# Substitutions in a minibinder against a Bacteroidota ferredoxin

The target was a ferredoxin from Bacteroidota.

Target sequence: MINITIIDQDNNEHKIELDENCGLNLMEVCKTNDIDVEGVCGGMALCATCHCLVESNHKLEKKQDAEIAMLNQCFNLEKNSRLSCQIQVSKEIDGLNIRLIGDY

Starting minibinder: GPPPSRMLAIVVIERDGNLYTVTIRYRLANGKIEVEVTVEFEAEPGEEELVVRIVLARMSEAKREFLRLVAAQ

The two are predicted to dock like this:
Amino acid sequence: MINITIIDQDNNEHKIELDENCGLNLMEVCKTNDIDVEGVCGGMALCATCHCLVESNHKLEKKQDAEIAMLNQCFNLEKNSRLSCQIQVSKEIDGLNIRLIGDY
Amino acid sequence: GPPPSRMLAIVVIERDGNLYTVTIRYRLANGKIEVEVTVEFEAEPGEEELVVRIVLARMSEAKREFLRLVAAQ
């Protein structure tokens, strides 16, 4: 089991315990926990509403070209910007803090 | 003058079988300028790279038009 923290667009903090082998990405975690995520991204890096800031110090997988391209089409890009659909649940993200900043 | 309004980028993807409906919206938070594009297309399972290319191309076009309108205000 791992624990993550998600701060939504209303600044509400969600502390979530997950099975590290659940097979979900963080966008899917938000949807199953009724946290403000709309649309279907399916891991394709196509949902600007997935835009989040990683506010903890973790070594995450490198951004793939599709994620970089999508982030470049958004506004408010910061160096800790990721798309939550591109962050897989795994043991390596235990203690992760993210802040949802996707526009809607 | 007042500070520029925040610029927003929104993409909503809906899928029904092989049919994709993608709504792309670029707007100012103050509501004074908005560009919205809706595209529909079919893609087979395994064609995710095509879907990405279509969506990103349409986003680039919408963003360019949005920025043109913002610069013209």

Every structure and effect described here was computed, and none was measured in an experiment.

## Trial 1: L56K

Binder L56, in the helix, rested against target A69 and M70. Changing it to lysine greatly decreased predicted affinity, and the variant could not be placed reliably on the target. A charged amine probably suited these nonpolar neighbours poorly, since burying it would mean giving up water without gaining a partner. The starting design remained the baseline, the best design so far.

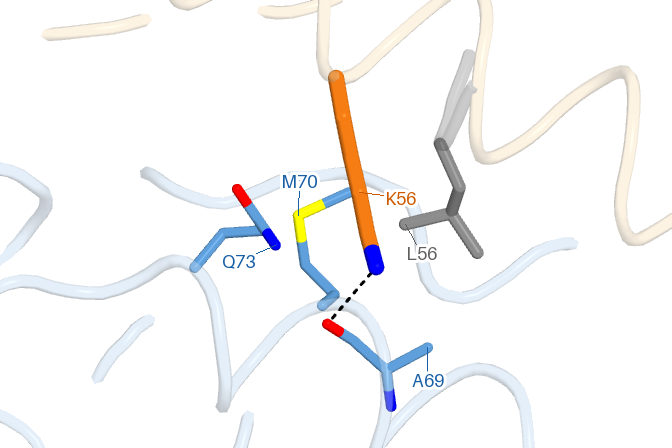
L56K is shown near target A69, M70 and Q73, with the old side chain gray, the new one orange and target residues blue. Throughout, dashed lines are the polar contacts of just the one model drawn; the text counts only contacts that most of the models share.

## Trial 2: I10P/S60E

In the binder's first strand, I10 lay against target D103 and Y104, while S60 in the helix only grazed target Q73. The pair of substitutions was predicted to impair binding severely and was discarded. No dependable binding arrangement emerged. Proline lacks a backbone NH and may have distorted the strand here, although the two changes were not separated.

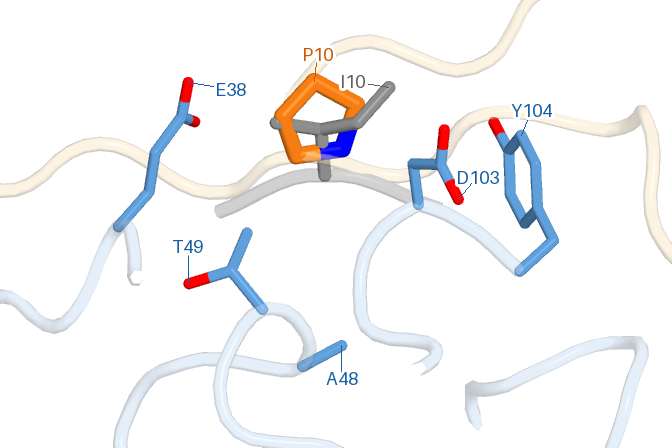
I10P is shown with target E38, A48, T49, D103 and Y104.

## Trial 3: L8S

Binder L8, also in the first strand, contacted target D103. With serine in its place, predicted affinity was essentially unchanged, and the baseline stayed.

S8 only brushed target F75 and D103. Binder A9 lost its contact with F75 and its backbone hydrogen bond to D103, while binder R6 gained a hydrogen bond to the backbone of target I101. Either these changes offset each other or the lost contacts mattered little.

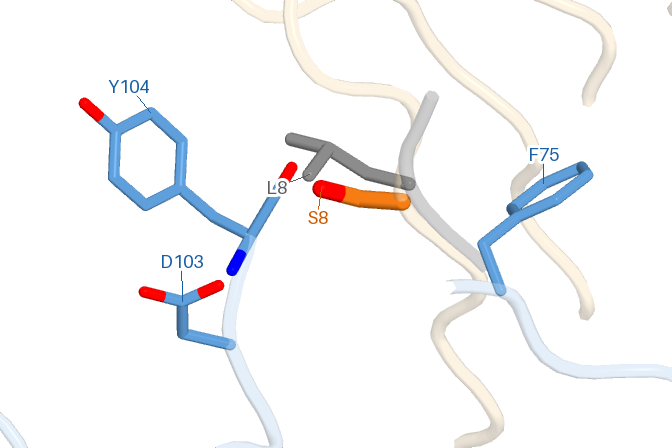
L8S is shown with target F75, D103 and Y104.

## Trial 4: R27Y

From the second strand, binder R27 hydrogen-bonded to the backbone of Y104, the target's last residue. Tyrosine here caused a large decrease in predicted affinity and was rejected. The complex was too uncertain to interpret, but a long, flexible, positive side chain plausibly suited the acidic end of the target better than a neutral ring.

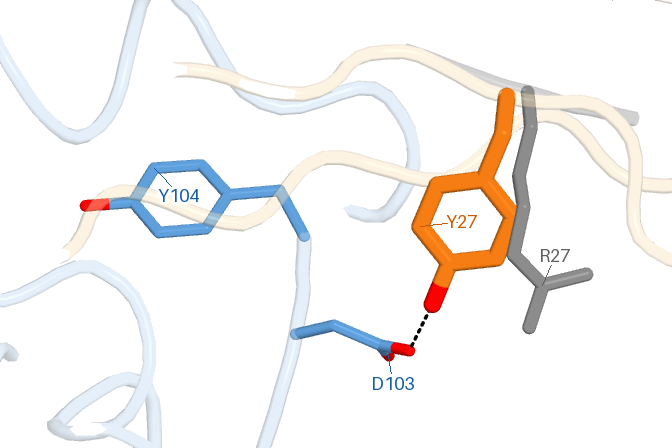
R27Y is shown beside target D103 and Y104.

## Trial 5: I13P

Binder I13, farther along the first strand, made only glancing contact with target V40 and L46. Proline was predicted to improve binding, and this variant became the baseline.

P13 settled against target C41, L46 and C47 and formed a backbone-to-backbone hydrogen bond with V40. Binder V51 also came into contact with L46. The compact ring probably fitted this cysteine-rich loop while holding the binder's carbonyl in position to accept the bond.

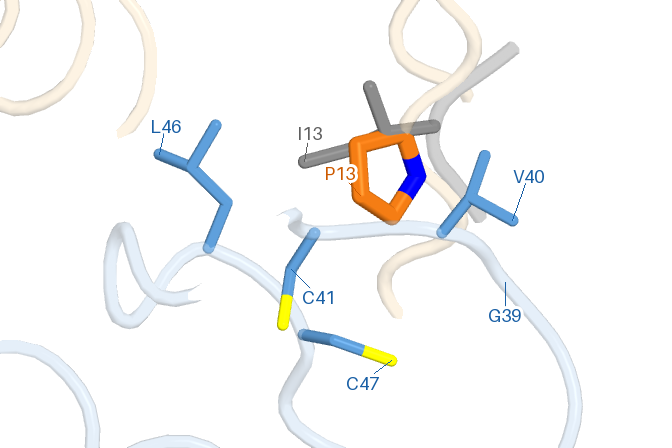
I13P is shown with target G39, V40, C41, L46 and C47.

## Trial 6: V51I/V52E/S60E

All three positions lay in the binder's helix. V51 touched target L46, V52 touched L46 and A66, and S60 skimmed Q73. Predicted affinity increased, and all three substitutions were carried forward.

I51 reached target M44 as well as L46. E52 lay against M44 and A66 and hydrogen-bonded to the backbone of A45, whereas E60 remained peripheral. Elsewhere, binder V12 met target E38, binder L56 shifted from M70 to Q73, and binder Y26 lost its hydrogen bond to the Q73 backbone. Longer side chains at 51 and 52 may have covered the target loop better, though no single change could be credited. Because S60E was accepted here, I10P became the likelier cause in trial 2.

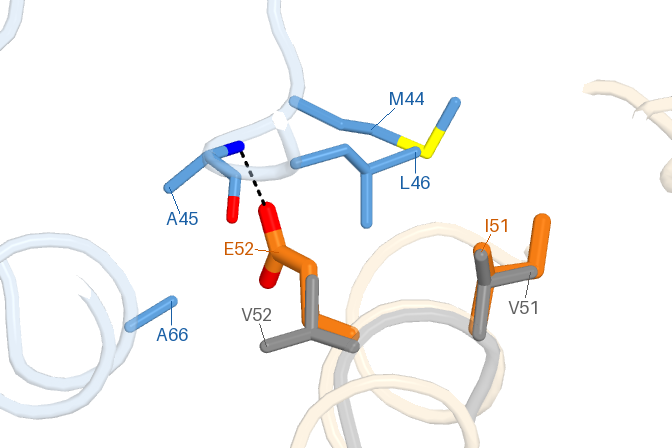
V52E and V51I are shown with target M44, A45, L46 and A66.

## Trial 7: R6E/V12R/N30D

Binder R6, in a loop, formed a salt bridge with target D103, and V12 in the first strand touched target E38. Binder N30, in another loop, had no persistent contact. Together the substitutions sharply decreased predicted affinity, so none was kept.

R12 made a salt bridge with E38, but E6 lost hold of the target and D30 stayed away from it. Reversing the charge near D103 may have cost more than the new pairing supplied, although the bulk of R12 could also have contributed.

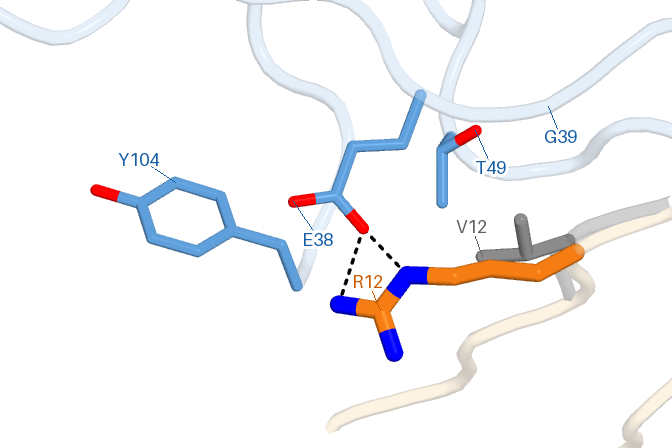
V12R is shown with target E38, G39, T49 and Y104.

## Trial 8: R15L

Binder R15, in the first strand, touched target V40 only lightly. Leucine was predicted to impair binding substantially, and the baseline was retained.

L15 made no lasting contact. Farther away, binder R6 lost its salt bridge with target D103 and binder A9 lost its contacts with F75 and D103, although binder Y26, E52 and L56 regained contacts. The local contacts did not explain so large an effect. Removing a positive charge may have weakened attraction to this acidic target.

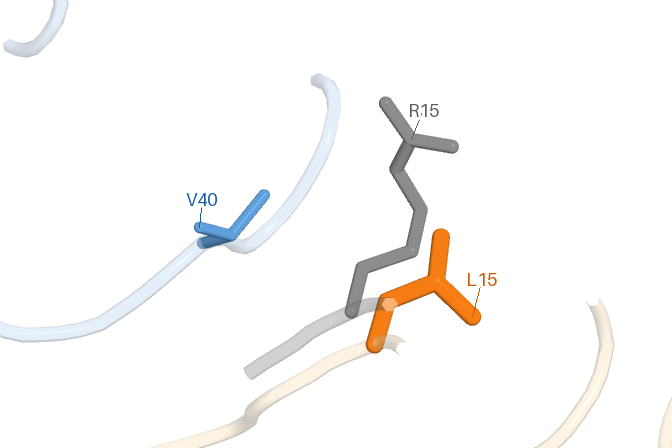
R15L is shown near target V40.

## Trial 9: E52F

In the helix, binder E52 contacted target M44 and A66 and hydrogen-bonded to the A45 backbone. Predicted affinity fell steeply with phenylalanine, so glutamate stayed.

F52 lay against target A66 and M70, with neither the M44 contact nor the hydrogen bond. In the first strand, binder V11, V12 and P13 lost contact with target A48, E38 and C47, respectively. The ring, bulkier than valine or glutamate, may have wedged the strand away from the target.

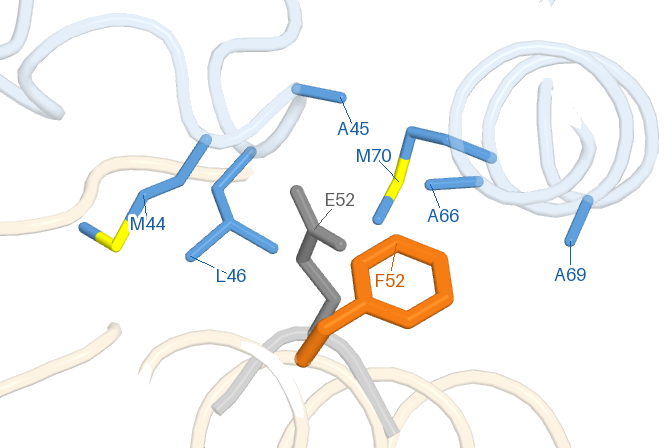
E52F is shown with target M44, A45, L46, A66, A69 and M70.

## Trial 10: I10N/R27Y

Binder I10 in the first strand touched target D103 and Y104, and R27 in the second bonded to the Y104 backbone. The combination was predicted to impair binding heavily and was dropped.

Both new side chains hydrogen-bonded to D103, and neither contacted Y104. Binder A9 gained a backbone hydrogen bond with Y104, but binder R6 lost its salt bridge. New hydrogen bonds therefore did not guarantee a better design. R27Y alone had been costly in trial 4, so the effect of I10N remained unclear.

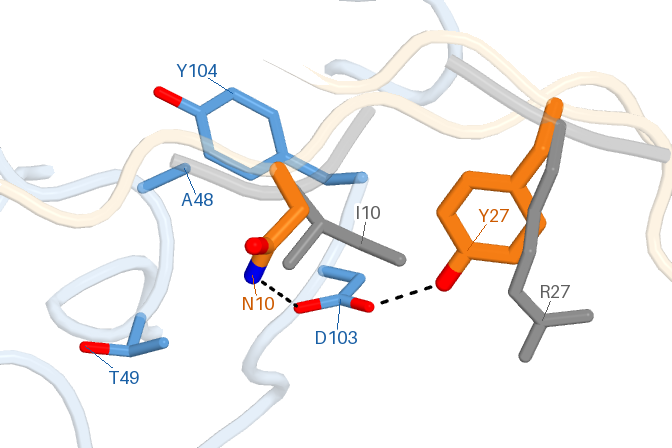
I10N and R27Y are shown with target A48, T49, D103 and Y104.

## Trial 11: Y26F/E36K

Binder Y26, in the second strand, leaned against target F75, while E36 in the third strand made no sustained contact. The pair increased predicted affinity and became part of the baseline.

F26 kept the F75 contact, K36 stayed off the interface, and binder K63 gained a hydrogen bond to the backbone of target Q73. The tyrosine hydroxyl had lost its target partner in trial 6, so removing it may have eased burial of the ring. Alternatively, K36 may have helped through long-range attraction to the acidic target.

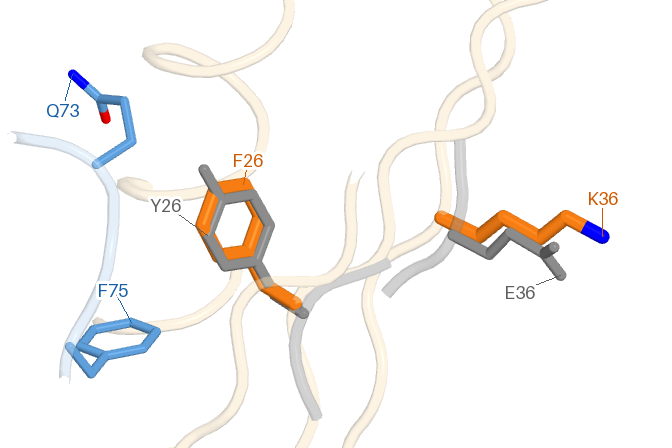
Y26F and E36K are shown, with target Q73 and F75 drawn.

## Trial 12: F26K

The ring of binder F26 sat against target F75. Lysine in its place led to a major decrease in predicted affinity and was not adopted. No reliable complex was obtained. The substitution probably both removed aromatic packing and brought a charge into a hydrophobic patch.

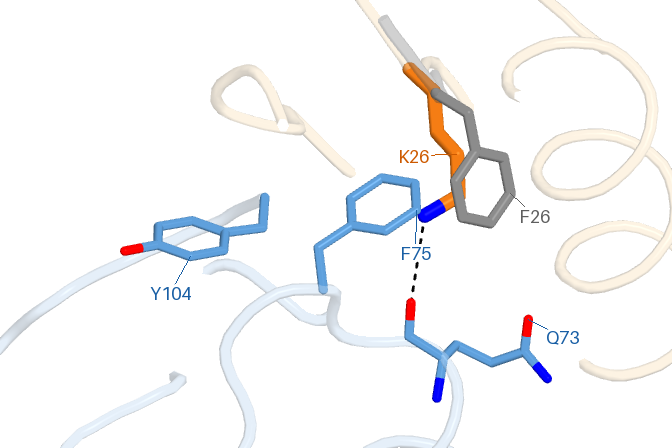
F26K is shown with target Q73, F75 and Y104.

## Trial 13: A9N/Y20S

Binder A9, in the first strand, touched target F75 and hydrogen-bonded through its backbone to D103. Binder Y20, in the second, grazed target V40, C41, G42 and M44. These substitutions were predicted to impair binding greatly and were set aside.

The binder's placement became uncertain. Asparagine may have been too large and polar for the space beside F75, or losing the tyrosine ring may have loosened the other end of the interface.

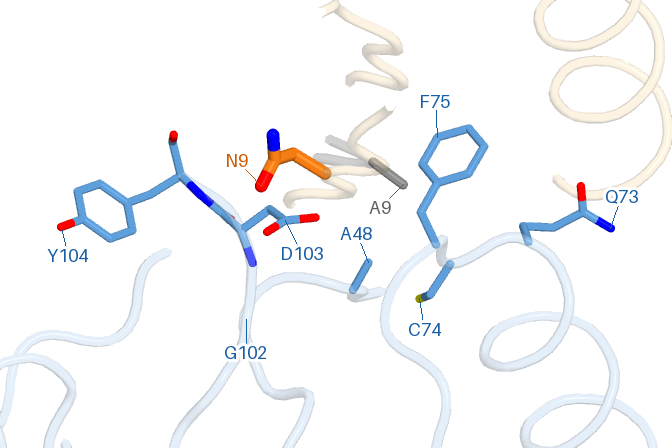
A9N is shown with the variant overlaid on the earlier design's pose, near target A48, Q73, C74, F75, G102, D103 and Y104.

## Trial 14: E14I/Y20M/F26W

Binder E14, in the first strand, brushed target V40. In the second strand, Y20 skimmed the target loop around C41 and F26 contacted target F75. Predicted affinity decreased drastically, leaving the baseline as it was.

The variant had no well-defined position on the target. Tryptophan may have been too large despite being aromatic, but either accompanying substitution could have been responsible.

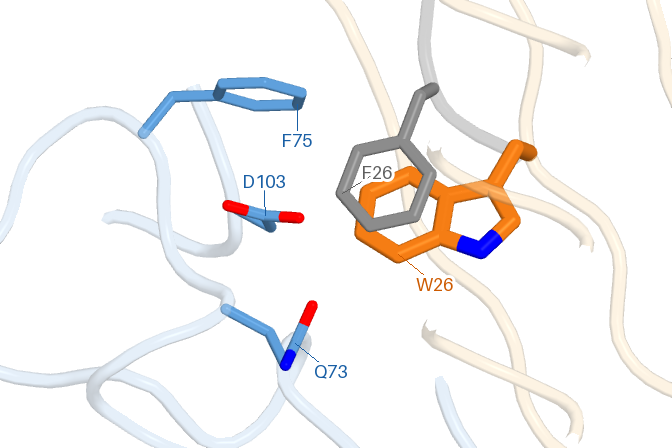
F26W is shown with target Q73, F75 and D103.

## Trial 15: F26Q

Binder F26, the partner of target F75, was changed to glutamine. This was predicted to impair binding strongly, and phenylalanine was kept.

Q26 still touched F75. However, binder V11 lost contacts it held in the baseline, namely a backbone hydrogen bond with target A48 and packing against M70, and binder P13 lost its packing against V40. The ring may have helped seat the whole sheet in a way that a flexible amide could not.

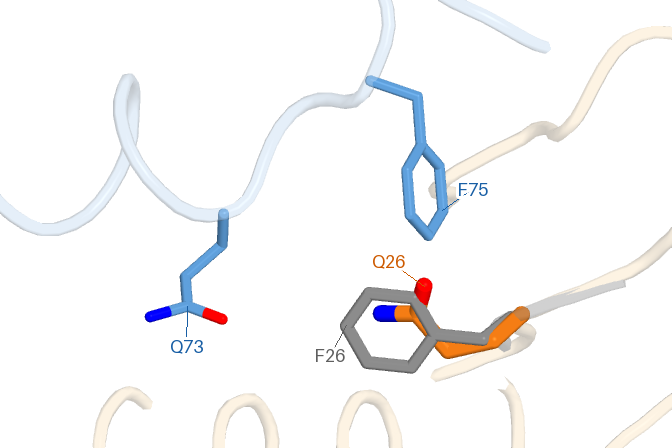
F26Q is shown beside target Q73 and F75.

## Trial 16: P13I

In the baseline, binder P13 nestled among target G39, V40, C41, L46 and C47, with a backbone hydrogen bond to V40. Restoring the original isoleucine decreased predicted affinity, so proline stayed.

I13 touched only C41 and M44, and the bond to V40 disappeared. Binder V11 exchanged its backbone bond with target A48 for one to T49. The result mirrored trial 5 and supported the inference that proline set the strand's fit against this loop.

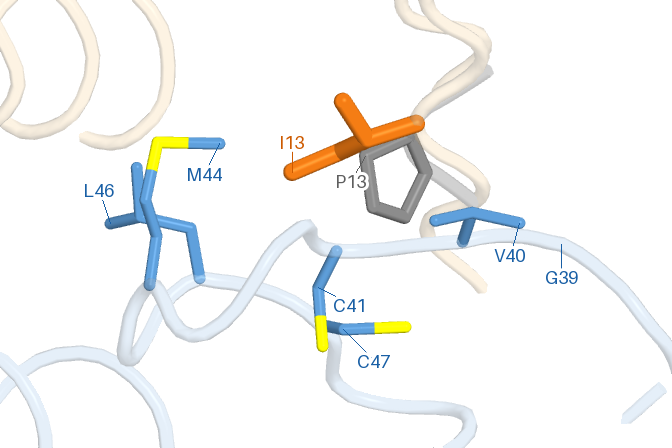
P13I is shown with target G39, V40, C41, M44, L46 and C47.

## Trial 17: F26T

Threonine replaced binder F26 opposite target F75. A large decrease in predicted affinity followed, and the variant was rejected. Its binding arrangement could not be established. Threonine generally suits strands, but it was probably too short and polar to stand in for the ring.

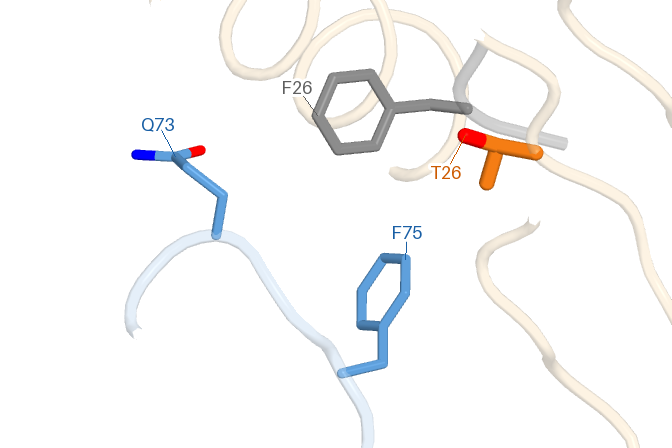
F26T is shown beside target Q73 and F75.

## Trial 18: V12E/A29E/M59V

Binder V12 in the first strand touched target E38, and M59 in the helix touched target M70 and Q73. Binder A29, in a loop, had no regular partner. The set was predicted to impair binding considerably and was not carried forward.

E12 contacted target T49 instead of E38, E29 stayed clear, and the shorter V59 reached only Q73. Binder R6 and A9 lost their bonds to target D103. Added negative charge and reduced helix packing were both plausible causes.

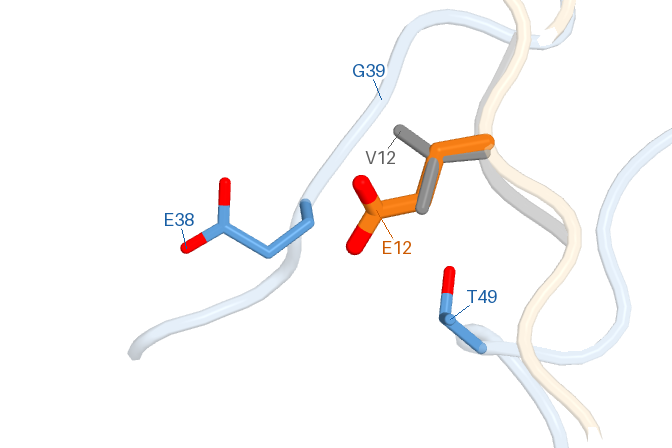
V12E is shown with target E38, G39 and T49.

## Trial 19: V12E/P13I

In the first strand, binder V12 lay against target E38 and P13 against the loop around V40 and C47. Changing both greatly decreased predicted affinity, and the baseline stood.

E12 sat close to the like-charged E38, I13 touched only L46, and binder V11 lost its contacts with target A48 and M70. The decrease exceeded that of P13I alone, suggesting that repulsion from E38 added to the poorer fit.

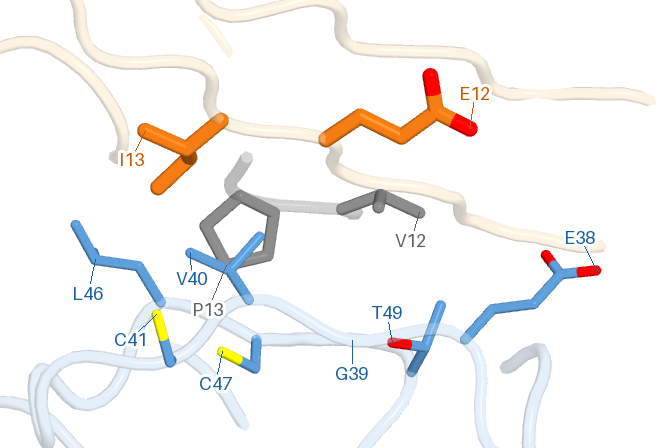
P13I and V12E are shown with target E38, G39, V40, C41, L46, C47 and T49.

## The final design

The best design came from trial 11 and carried I13P/Y26F/E36K/V51I/V52E/S60E. Its predicted affinity was far higher than that of the starting design, and its interface was modelled with confidence.

Final sequence: GPPPSRMLAIVVPERDGNLYTVTIRFRLANGKIEVKVTVEFEAEPGEEELIERIVLARMEEAKREFLRLVAAQ

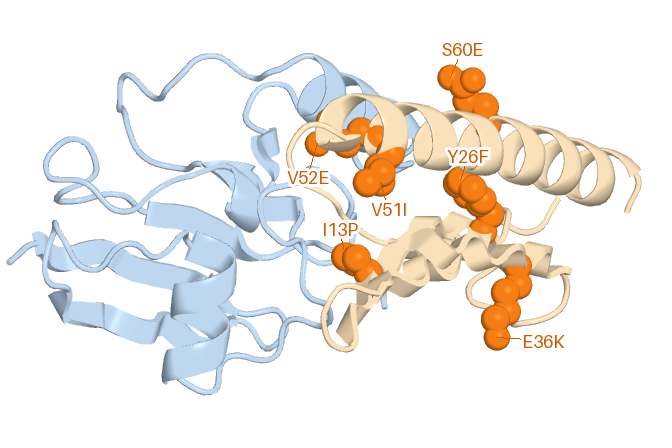
The final complex is shown with the target pale blue, the binder pale orange and side chains that differ from the start as orange spheres.

## What this target wants from a binder

The predictions favored a strand fitted closely to the target's cysteine-rich loop, with proline at binder position 13 and backbone hydrogen bonds from V11 and P13 to target A48 and V40. In the helix, they favored nonpolar I51 against target M44 and L46, E52 reaching the A45 backbone, and leucine at 56 beside A69. Phenylalanine at 52 and lysine at 56 were strongly disfavored.

Target F75 was surrounded by binder M7, A9, F26, K63, F66 and L67. At position 26, the predictions favored a ring the size of phenylalanine or tyrosine and strongly disfavored lysine, glutamine and threonine. Tryptophan was tested only alongside other changes.

Near the target's acidic end, they favored keeping binder R27 and, less certainly, R6 and I10. Position 8 tolerated serine, whereas R15 was worth keeping despite its modest contact. At position 12, beside target E38, valine remained the best-supported choice: variants with either charge there had much lower predicted affinity, though each also carried other substitutions.